# Reading a minibinder's interface with an AcrR-family regulator

A phenylalanine sits on a helix of the target, offering a broad hydrophobic ring in a site otherwise rich in charged and polar side chains. The target is an AcrR-family DNA-binding transcriptional regulator from Actinomycetes, and its partner here is a helical minibinder of 86 residues.

Target sequence: MNELRVVQPRQARSRATMERILVAVEELLAEKPFDQITIAEISARAESAPTAIYARFSDKTALLLAVHERFKKRNLDKIFESLGERAELPPREFLAFAAGELVRVYRDNHRLLRSVLLADNATMYARVHDLGCAILSVITQRVSPPPERERDLDFAVRTALALLQQRLLFGAQAPTRFDYDDDELTERITRLLADACGPAVAGHAGARDRRHVAERTPASG

Starting binder: GRYKMPDYLLLAGAYAVLRYGFLDDPESRALRAELIEIVSRDEIDDDDERRALELIEELNRRWAEGFSSEYADDDREFLRRILSRR

Modelled complex:
């Protein structure tokens, strides 16, 4: 053991304080929108003086973006570890996993993602583009659809992301006649992706389910 | 010769593109665009693989310098774990 290479106590304490501040904001975001969270609330939850927050962040938007970066790391590490463990999933099961993860991330982080979108639209736009390209790359390699399906799959991924972005902005308010809860949304996104990959992947999901497009849901108007 | 895109490289490349997406300077955007183009291919050669790994390392380096070193060591360790699945 190697006291000779000790991390300086001030640096370690500063990292711990940063972590407490970012965790505090994440916890408060589970309770209410970012524009309703005060520095005093963050300070109390993080057990850190307000000066510690001001010393690290030039404004509330900078704090929000730092929270977003923590969210990205945590979720990306988790999802990519899961992808490594699932290299051998059958194509339809892989697409169901991918769709479920997309729906989960947007659901569980709605307030954060909406707040970043409203505060820095250009950053969110670039993120969606990178996400779409990464999703296409992973699906293409794991599912191996015929090359002629490339444009169909691209459009399906874009459509899924557009649906999730719409829900981010408008929440539960349905833009059309029917509501879709998260389970149904996941299944419909899975079918959209599977259909785009071709008949071999679409199998039971695509061929047998054509007549269920008009399923009624109890909507609150 | 050419061979199927290795899974470890696909995952490491896609991770880096998404993780380092806030590097908004034109050079960093070009590095990410080149990386995602490589990992979007069905097949690559040794030069492509070497280039993708260089891009991942350079994006990690720029992140550590430009935004926060707090997570840079953690990111590097996570990437090493993905890359060890070669």
């Amino acid at each position: 053991m190697n006291e000779l290479r000790v991390v300086q106590p001030r640096q370690a304490r500063s990292r711990a304080t940063m972590e407490r501040i970012l965790v505090a904001v994440e916890e408060l975001l589970a309770e209410k929108p970012f524009d309703q969270i005060t520095i005093a609330e963050i300070s109390a939850r993080a057990e850190s003086a307000p000066t510690a927050i001001y010393a690290r962040f030039s404004d509330k938007t900078a704090l929000l973006l730092a929270v977003h970066e923590r969210f990205k790391k945590r979720n990306l590490d988790k999802i990519f570890e899961s992808l490594g463990e699932r290299a051998e999933l059958p194509p339809r099961e892989f697409l169901a996993f991918a769709a479920g993860e997309l729906v989960r991330v947007y659901r569980d982080n709605h307030r954060l993602l909406r707040s970043v979108l409203l505060a820095d639209n250009a950053t969110m736009y670039a993120r969606v583009h990178d996400l779409g390209c990464a999703i296409l790359s992973v699906i293409t390699q794991r599912v191996s659809p015929p090359p002629e399906r490339e444009r169909d799959l691209d459009f399906a991924v874009r459509t899924a992301l557009a649906l999730l972005q719409q829900r981010l902005l408008f929440g539960a308010q349905a833009p059309t006649r029917f509501d879709y809860d998260d389970d149904e949304l996941t299944e419909r996104i899975t079918r959209l992706l599977a259909d785009a990959c071709g008949p071999a992947v679409a199998g039971h999901a695509g061929a047998r389910d054509r007549r269920h497009v008009a399923e009624r849901t109890p909507a609150s108007g | 010769g050419r061979y199927k895109m290795p899974d470890y490289l696909l995952l490491a490349g896609a991770y880096a593109v998404l993780r380092y997406g806030f590097l908004d300077d034109p050079e960093s955007r070009a590095l990410r665009a080149e990386l995602i183009e490589i990992v979007s291919r069905d097949e690559i050669d040794d030069d492509d693989e070497r280039r993708a790994l260089e891009l991942i390392e350079e994006l990690n380096r720029r992140w550590a310098e430009g935004f926060s070193s707090e997570y840079a060591d953690d990111d590097r360790e996570f990437l090493r774990r993905i890359l060890s699945r070669r």

That phenylalanine is target F80, and helices 1 and 4 of the binder meet over it. Each mutant below is compared with the reference, meaning the best design so far, which is initially the starting binder. All structures, and every gain, loss or tie, are computational estimates rather than measurements.

## R19Y

With R19Y, the binder is predicted to bind the target far less tightly. Binder R19, in helix 1, forms a salt bridge with target E69 and lies against K73 and L76, despite sharing K73's positive charge. The mutant has no reliable modelled placement, so its contacts are unknown. Losing the charge that pairs with E69 is a plausible cause, and R19 stays.

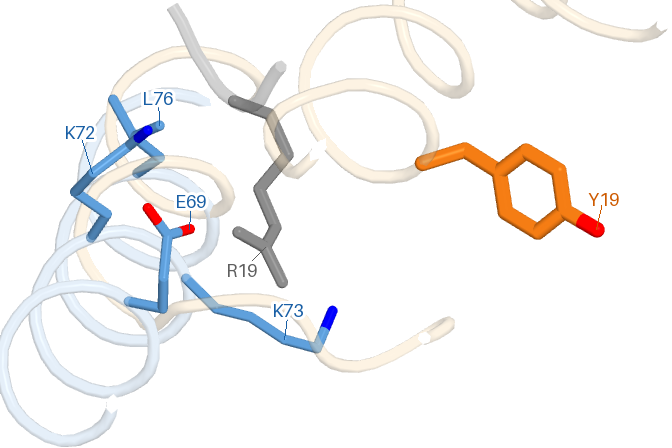
R19Y laid onto the earlier design's pose, with the old side chain in gray, the new one in orange and target E69, K72, K73 and L76 in blue. Dashes in these pictures mark polar contacts in a single prediction; only those that persist from model to model count as bonds in the text.

## L11A

Within the binder, the L11A change sharply decreases predicted affinity for the target. L11 reaches from helix 1 to target F80 and L83, matching hydrocarbon with hydrocarbon. The alanine mutant cannot be positioned with confidence, but a lone methyl group probably covers too little of this greasy patch. The reference keeps its leucine.

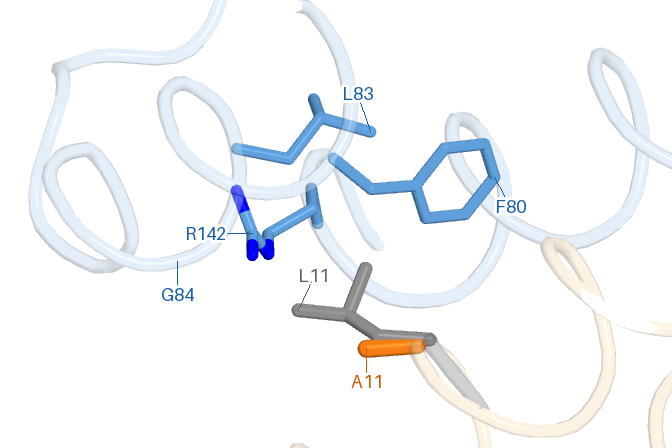
L11A superimposed on the earlier design's pose, beside target F80, L83, G84 and R142.

## F78V

The F78V mutant is expected to bind the target much worse. Binder F78, in helix 4, rests against target D77 and F80. No dependable pose emerges for the mutant, so we can only reason from chemistry: valine has less reach, and its branching next to the backbone suits helices poorly. The change is dropped.

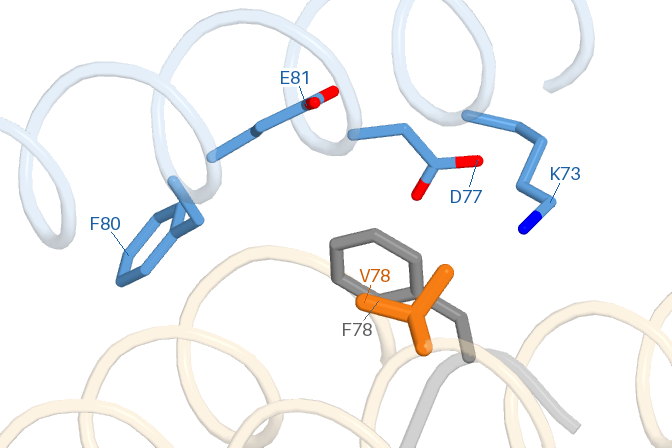
F78V with target K73, D77, F80 and E81.

## F22S

With F22S, the modelled binder appears to hold the target more tightly. F22, in a binder loop, presses against target H68, E69, K72 and T123, all polar or charged. Serine instead makes hydrogen bonds to target E69, K72 and R127, which suggests that a small hydroxyl group suits this corner better than a nonpolar ring. Elsewhere, a backbone hydrogen bond with target Q141 passes from binder R41 to M5. This mutant becomes the reference.

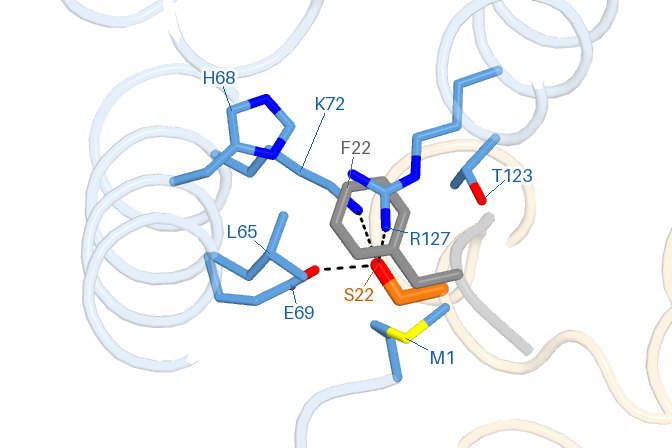
F22S among target H68, E69, K72, T123 and R127.

## D42R

The D42R change increases the binder's computed affinity for the target. D42, in the loop after helix 2, only grazes target T140 and Q141. The longer arginine lies against target T140 and P147, hydrogen-bonds to the backbone of P145 and forms a salt bridge with E150. Binder V39 and R41 also replace M5 in backbone hydrogen bonding with Q141. The benefit probably comes from reaching surface that aspartate cannot, and D42R joins F22S in the reference.

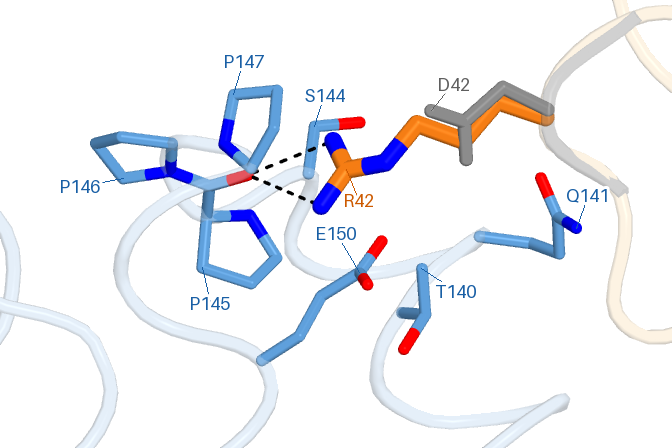
D42R near target T140, Q141, P145, P147 and E150.

## W63Y

As for the W63Y mutant, it is predicted to bind the target better. In binder helix 3, tryptophan simply leans on target E69, whereas tyrosine makes a hydrogen bond to it. A phenolic hydroxyl is a good donor for a carboxylate, which may explain the gain even though binder D75 now sits near the similarly charged target D77. The reference becomes F22S+D42R+W63Y.

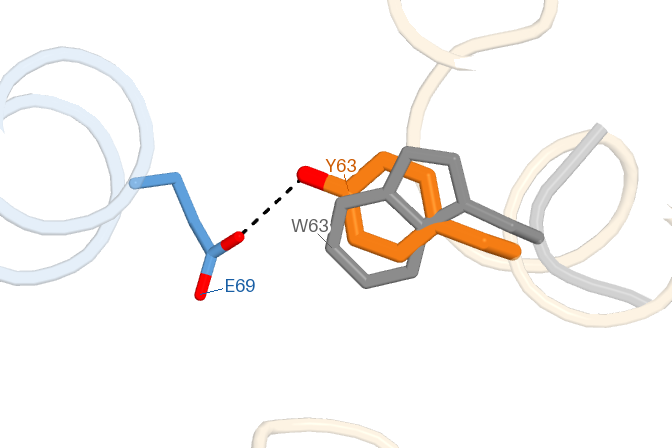
W63Y next to target E69.

## Y15M

With Y15M, the binder is expected to bind far less tightly. Y15, in helix 1, does two jobs: it covers target L76, D77 and F80, and it hydrogen-bonds to D77. Methionine touches target D77, F80 and E81 but makes no such bond.

The neighbours shift too. Binder L11 trades target L83 for G84, while binder R19 leaves target E69 and L76 and pairs with D77. Both the missing phenol ring and this rearrangement may contribute to the loss. Y15 is retained.

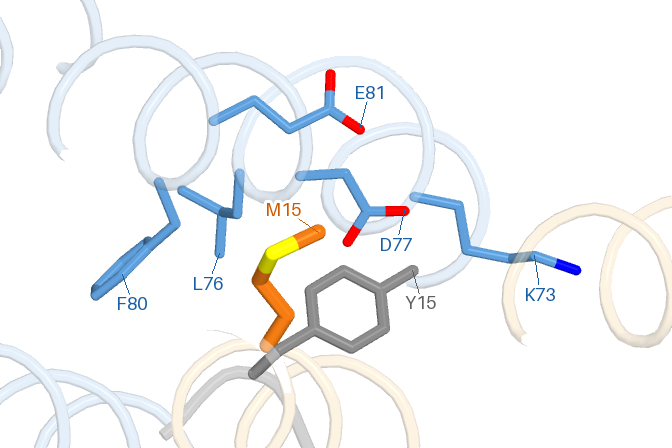
Y15M with target K73, L76, D77, F80 and E81.

## D7N

Within the binder, the D7N change greatly decreases predicted affinity. D7, in helix 1, forms a salt bridge with target R142. Asparagine is nearly the same size but neutral, so the likely problem is losing the charge with nothing to replace it. The mutant's placement is too uncertain to confirm this, and the reference stands.

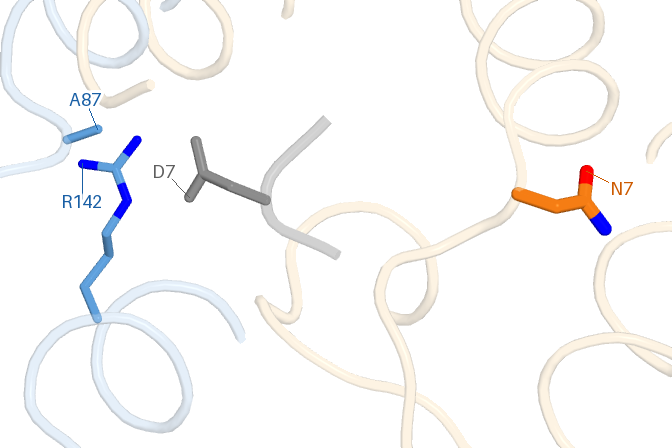
D7N overlaid on the earlier design's pose, with target A87 and R142.

## D7R

The D7R mutant is computed to bind the target much worse. It replaces the acidic partner of target R142 with another arginine, which would plausibly turn attraction into repulsion. Again there is no trustworthy pose from which to read new contacts. The change is not kept.

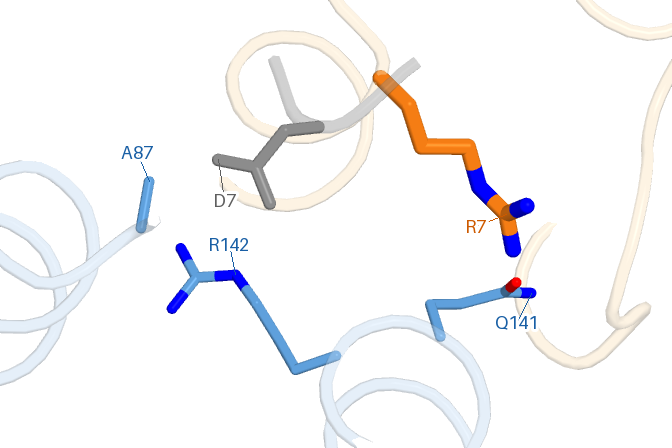
D7R laid onto the earlier design's pose, near target A87, Q141 and R142.

## L11A in the current reference

With L11A added to F22S+D42R+W63Y, the binder is predicted to bind less tightly. The penalty is milder than before, and this time the contacts can be read. Binder A11 still touches target F80 but no longer reaches L83. Binder D7 also gives up its salt bridge with target R142 for a hydrogen bond to Q141, which loses its backbone bonds with binder V39 and R41 and gains one with M5. Leucine's bulk seems to help seat this end of helix 1, and it stays.

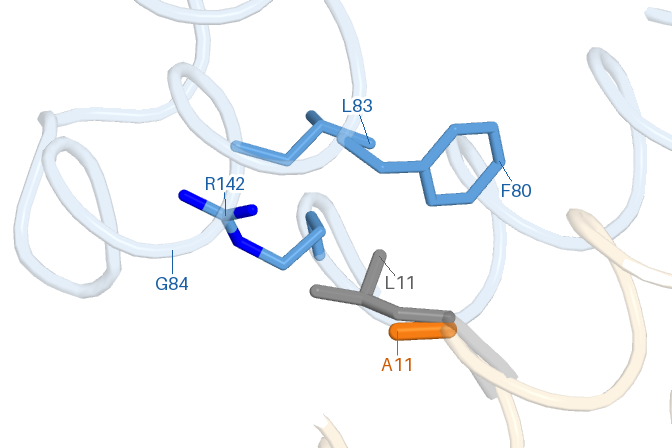
L11A with target F80, L83, G84 and R142.

## F78M

The F78M change decreases the binder's predicted affinity for the target. In the current reference, F78 contacts target D77, F80 and E81, and methionine touches the same residues. The contacts alone therefore do not explain the loss. Perhaps a flat, rigid ring fits here more closely than a flexible chain does. Phenylalanine remains.

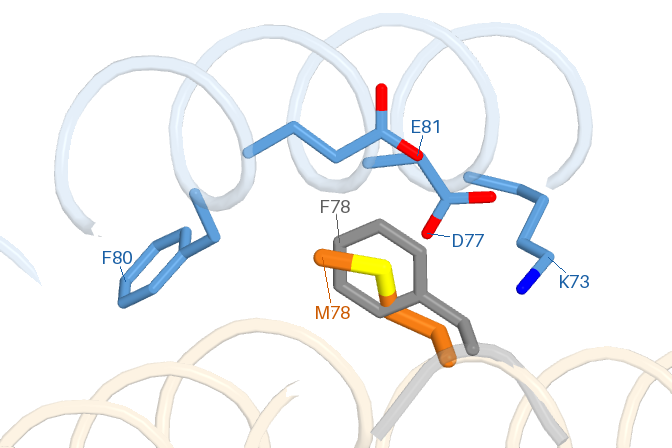
F78M beside target K73, D77, F80 and E81.

## D7F

For the D7F mutant, the prediction is that it binds the target about the same. The salt bridge disappears, but the ring settles against target L83, A87, F94, Q141 and R142. Binder Y8 also gains contact with target G84, including a hydrogen bond to its backbone. Set beside D7N and D7R, this suggests that the charge can be given up when new packing compensates. With no net gain, the reference keeps D7.

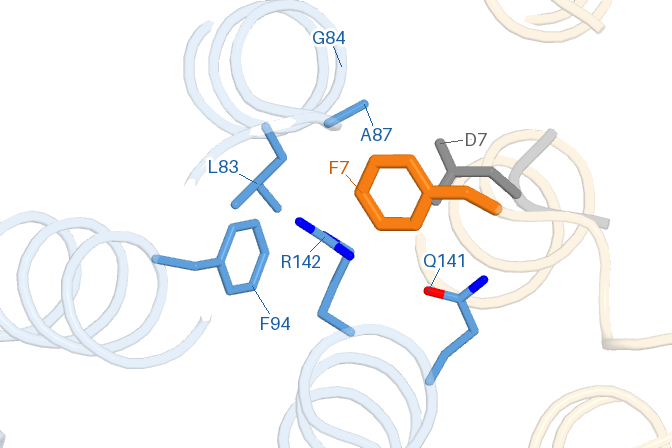
D7F among target L83, G84, A87, F94, Q141 and R142.

## F78K

With F78K, the modelled binder appears to hold the target far less tightly. Lysine loses contact with target F80 and only brushes D77 and E81, although their charges might be expected to attract it. The salt bridge between binder E70 and target R15 is also lost. Together, the valine, methionine and lysine mutants suggest that this position needs a broad hydrophobic surface. The reference is unchanged.

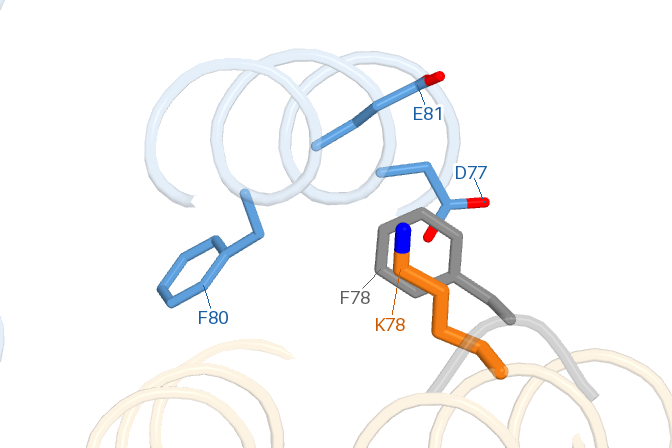
F78K with target D77, F80 and E81.

## L10Y

Within the binder, the L10Y change does not appreciably alter computed affinity. L10, in helix 1, sits against target S137, V138 and Q141, and tyrosine keeps V138 and Q141. Binder V39 gains a backbone hydrogen bond with S137, while binder D7 loses its salt bridge with target R142 and binder R42 leaves target T140. The shifts may offset one another, so a lost salt bridge does not by itself settle an outcome. L10 is kept.

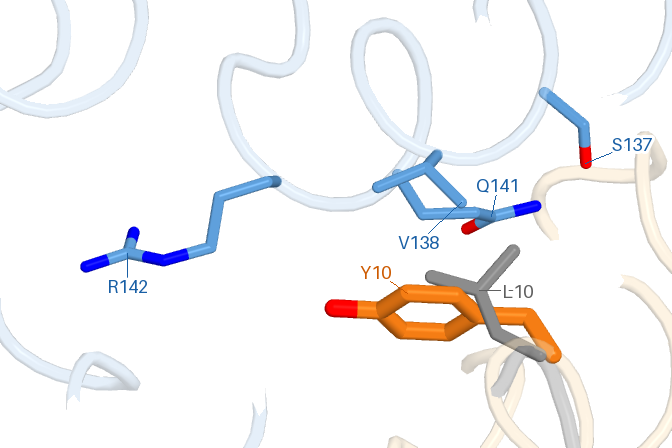
L10Y near target S137, V138, Q141 and R142.

## R41M

The R41M mutant is expected to bind the target about as well as the reference. This binder loop position makes a backbone hydrogen bond with target Q141 whichever side chain it carries, which probably explains the tolerance. Elsewhere, binder F67 meets target E69, binder L18 loses its backbone bond with target K72, and binder F78 leaves target E81. The change is not carried forward.

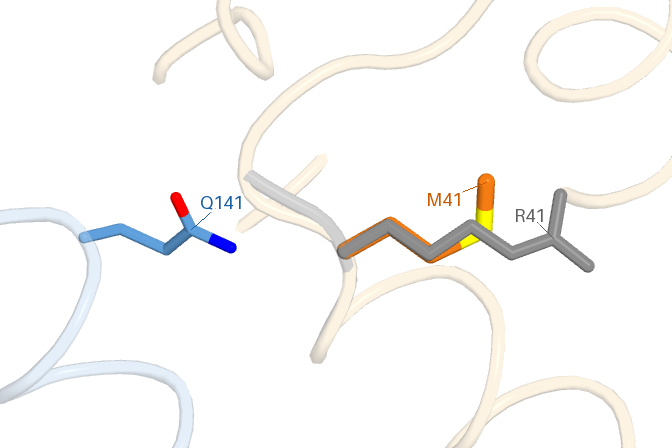
R41M next to target Q141.

## E70D

With E70D, the binder is predicted to bind about as tightly as before. Binder E70, in helix 4, lies against target R15 and forms a salt bridge with it, and the shorter aspartate does both. Binder D74 also pairs with R15, while the binder's L18 backbone bond with target K72 and its R42 contact with target T140 lapse. Either acid seems adequate here, so E70 stays.

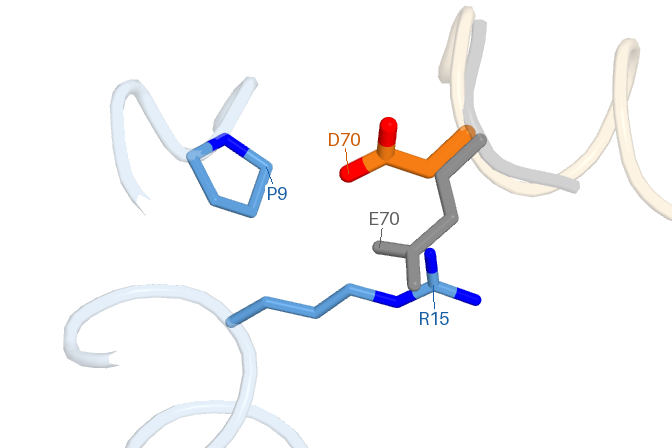
E70D with target P9 and R15.

## V17Y

The V17Y change leaves the binder's predicted affinity essentially unaltered. V17, in helix 1, touches target D130. Tyrosine keeps that contact, adds a hydrogen bond to it and reaches target C133. However, binder L10 slips off target S137, and binder L18 loses its backbone bond with target K72. The local gains may be cancelled by these losses, and the reference retains valine.

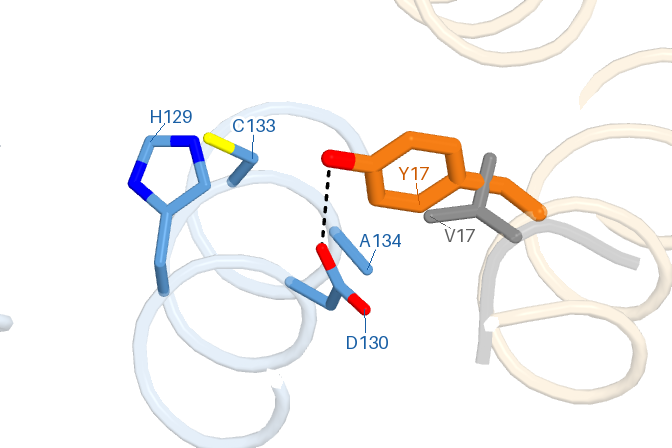
V17Y beside target H129, D130, C133 and A134.

## The design and its target

The best design overall is F22S+D42R+W63Y. It is predicted to bind far better than the starting binder, and its interface is modelled with confidence.

Final sequence: GRYKMPDYLLLAGAYAVLRYGSLDDPESRALRAELIEIVSRREIDDDDERRALELIEELNRRYAEGFSSEYADDDREFLRRILSRR

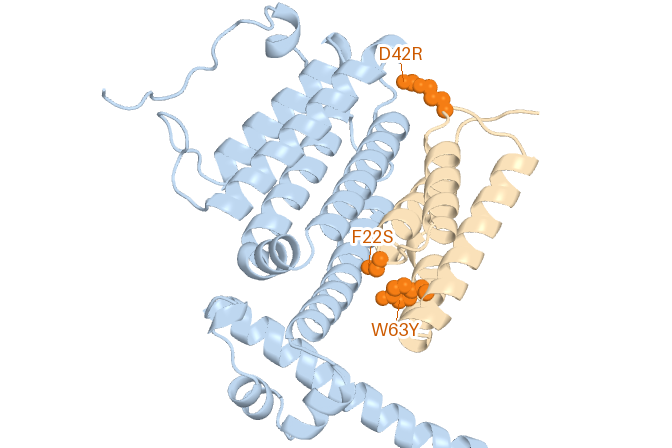
The whole final complex, with the target in pale blue, the binder in pale orange and the side chains that differ from the start as orange spheres.

At the centre of the site, the predictions favor a hydrophobic cover over target F80, supplied by binder L11, A14, Y15, L18 and F78. Among the residues tried, that means leucine's bulk at 11, tyrosine's ring and hydroxyl at 15, and phenylalanine at 78. A14 and L18 are untested.

Around this core, they favor polar side chains matched to their neighbours. Binder S22 hydrogen-bonds to target E69, K72 and R127, binder R19 and Y63 both engage E69, and binder R42 reaches the target loop at P145 and P147. Binder position 7 can take either an aspartate that pairs with target R142 or a phenylalanine that packs nearby. Binder positions 10, 17, 41 and 70 tolerate the changes tried, without clear benefit.

The predictions argue against shrinking the tested side chains over F80, putting lysine at 78, replacing R19 with tyrosine, leaving a nonpolar ring at 22, or removing the negative charge at 7 without supplying contacts in its place.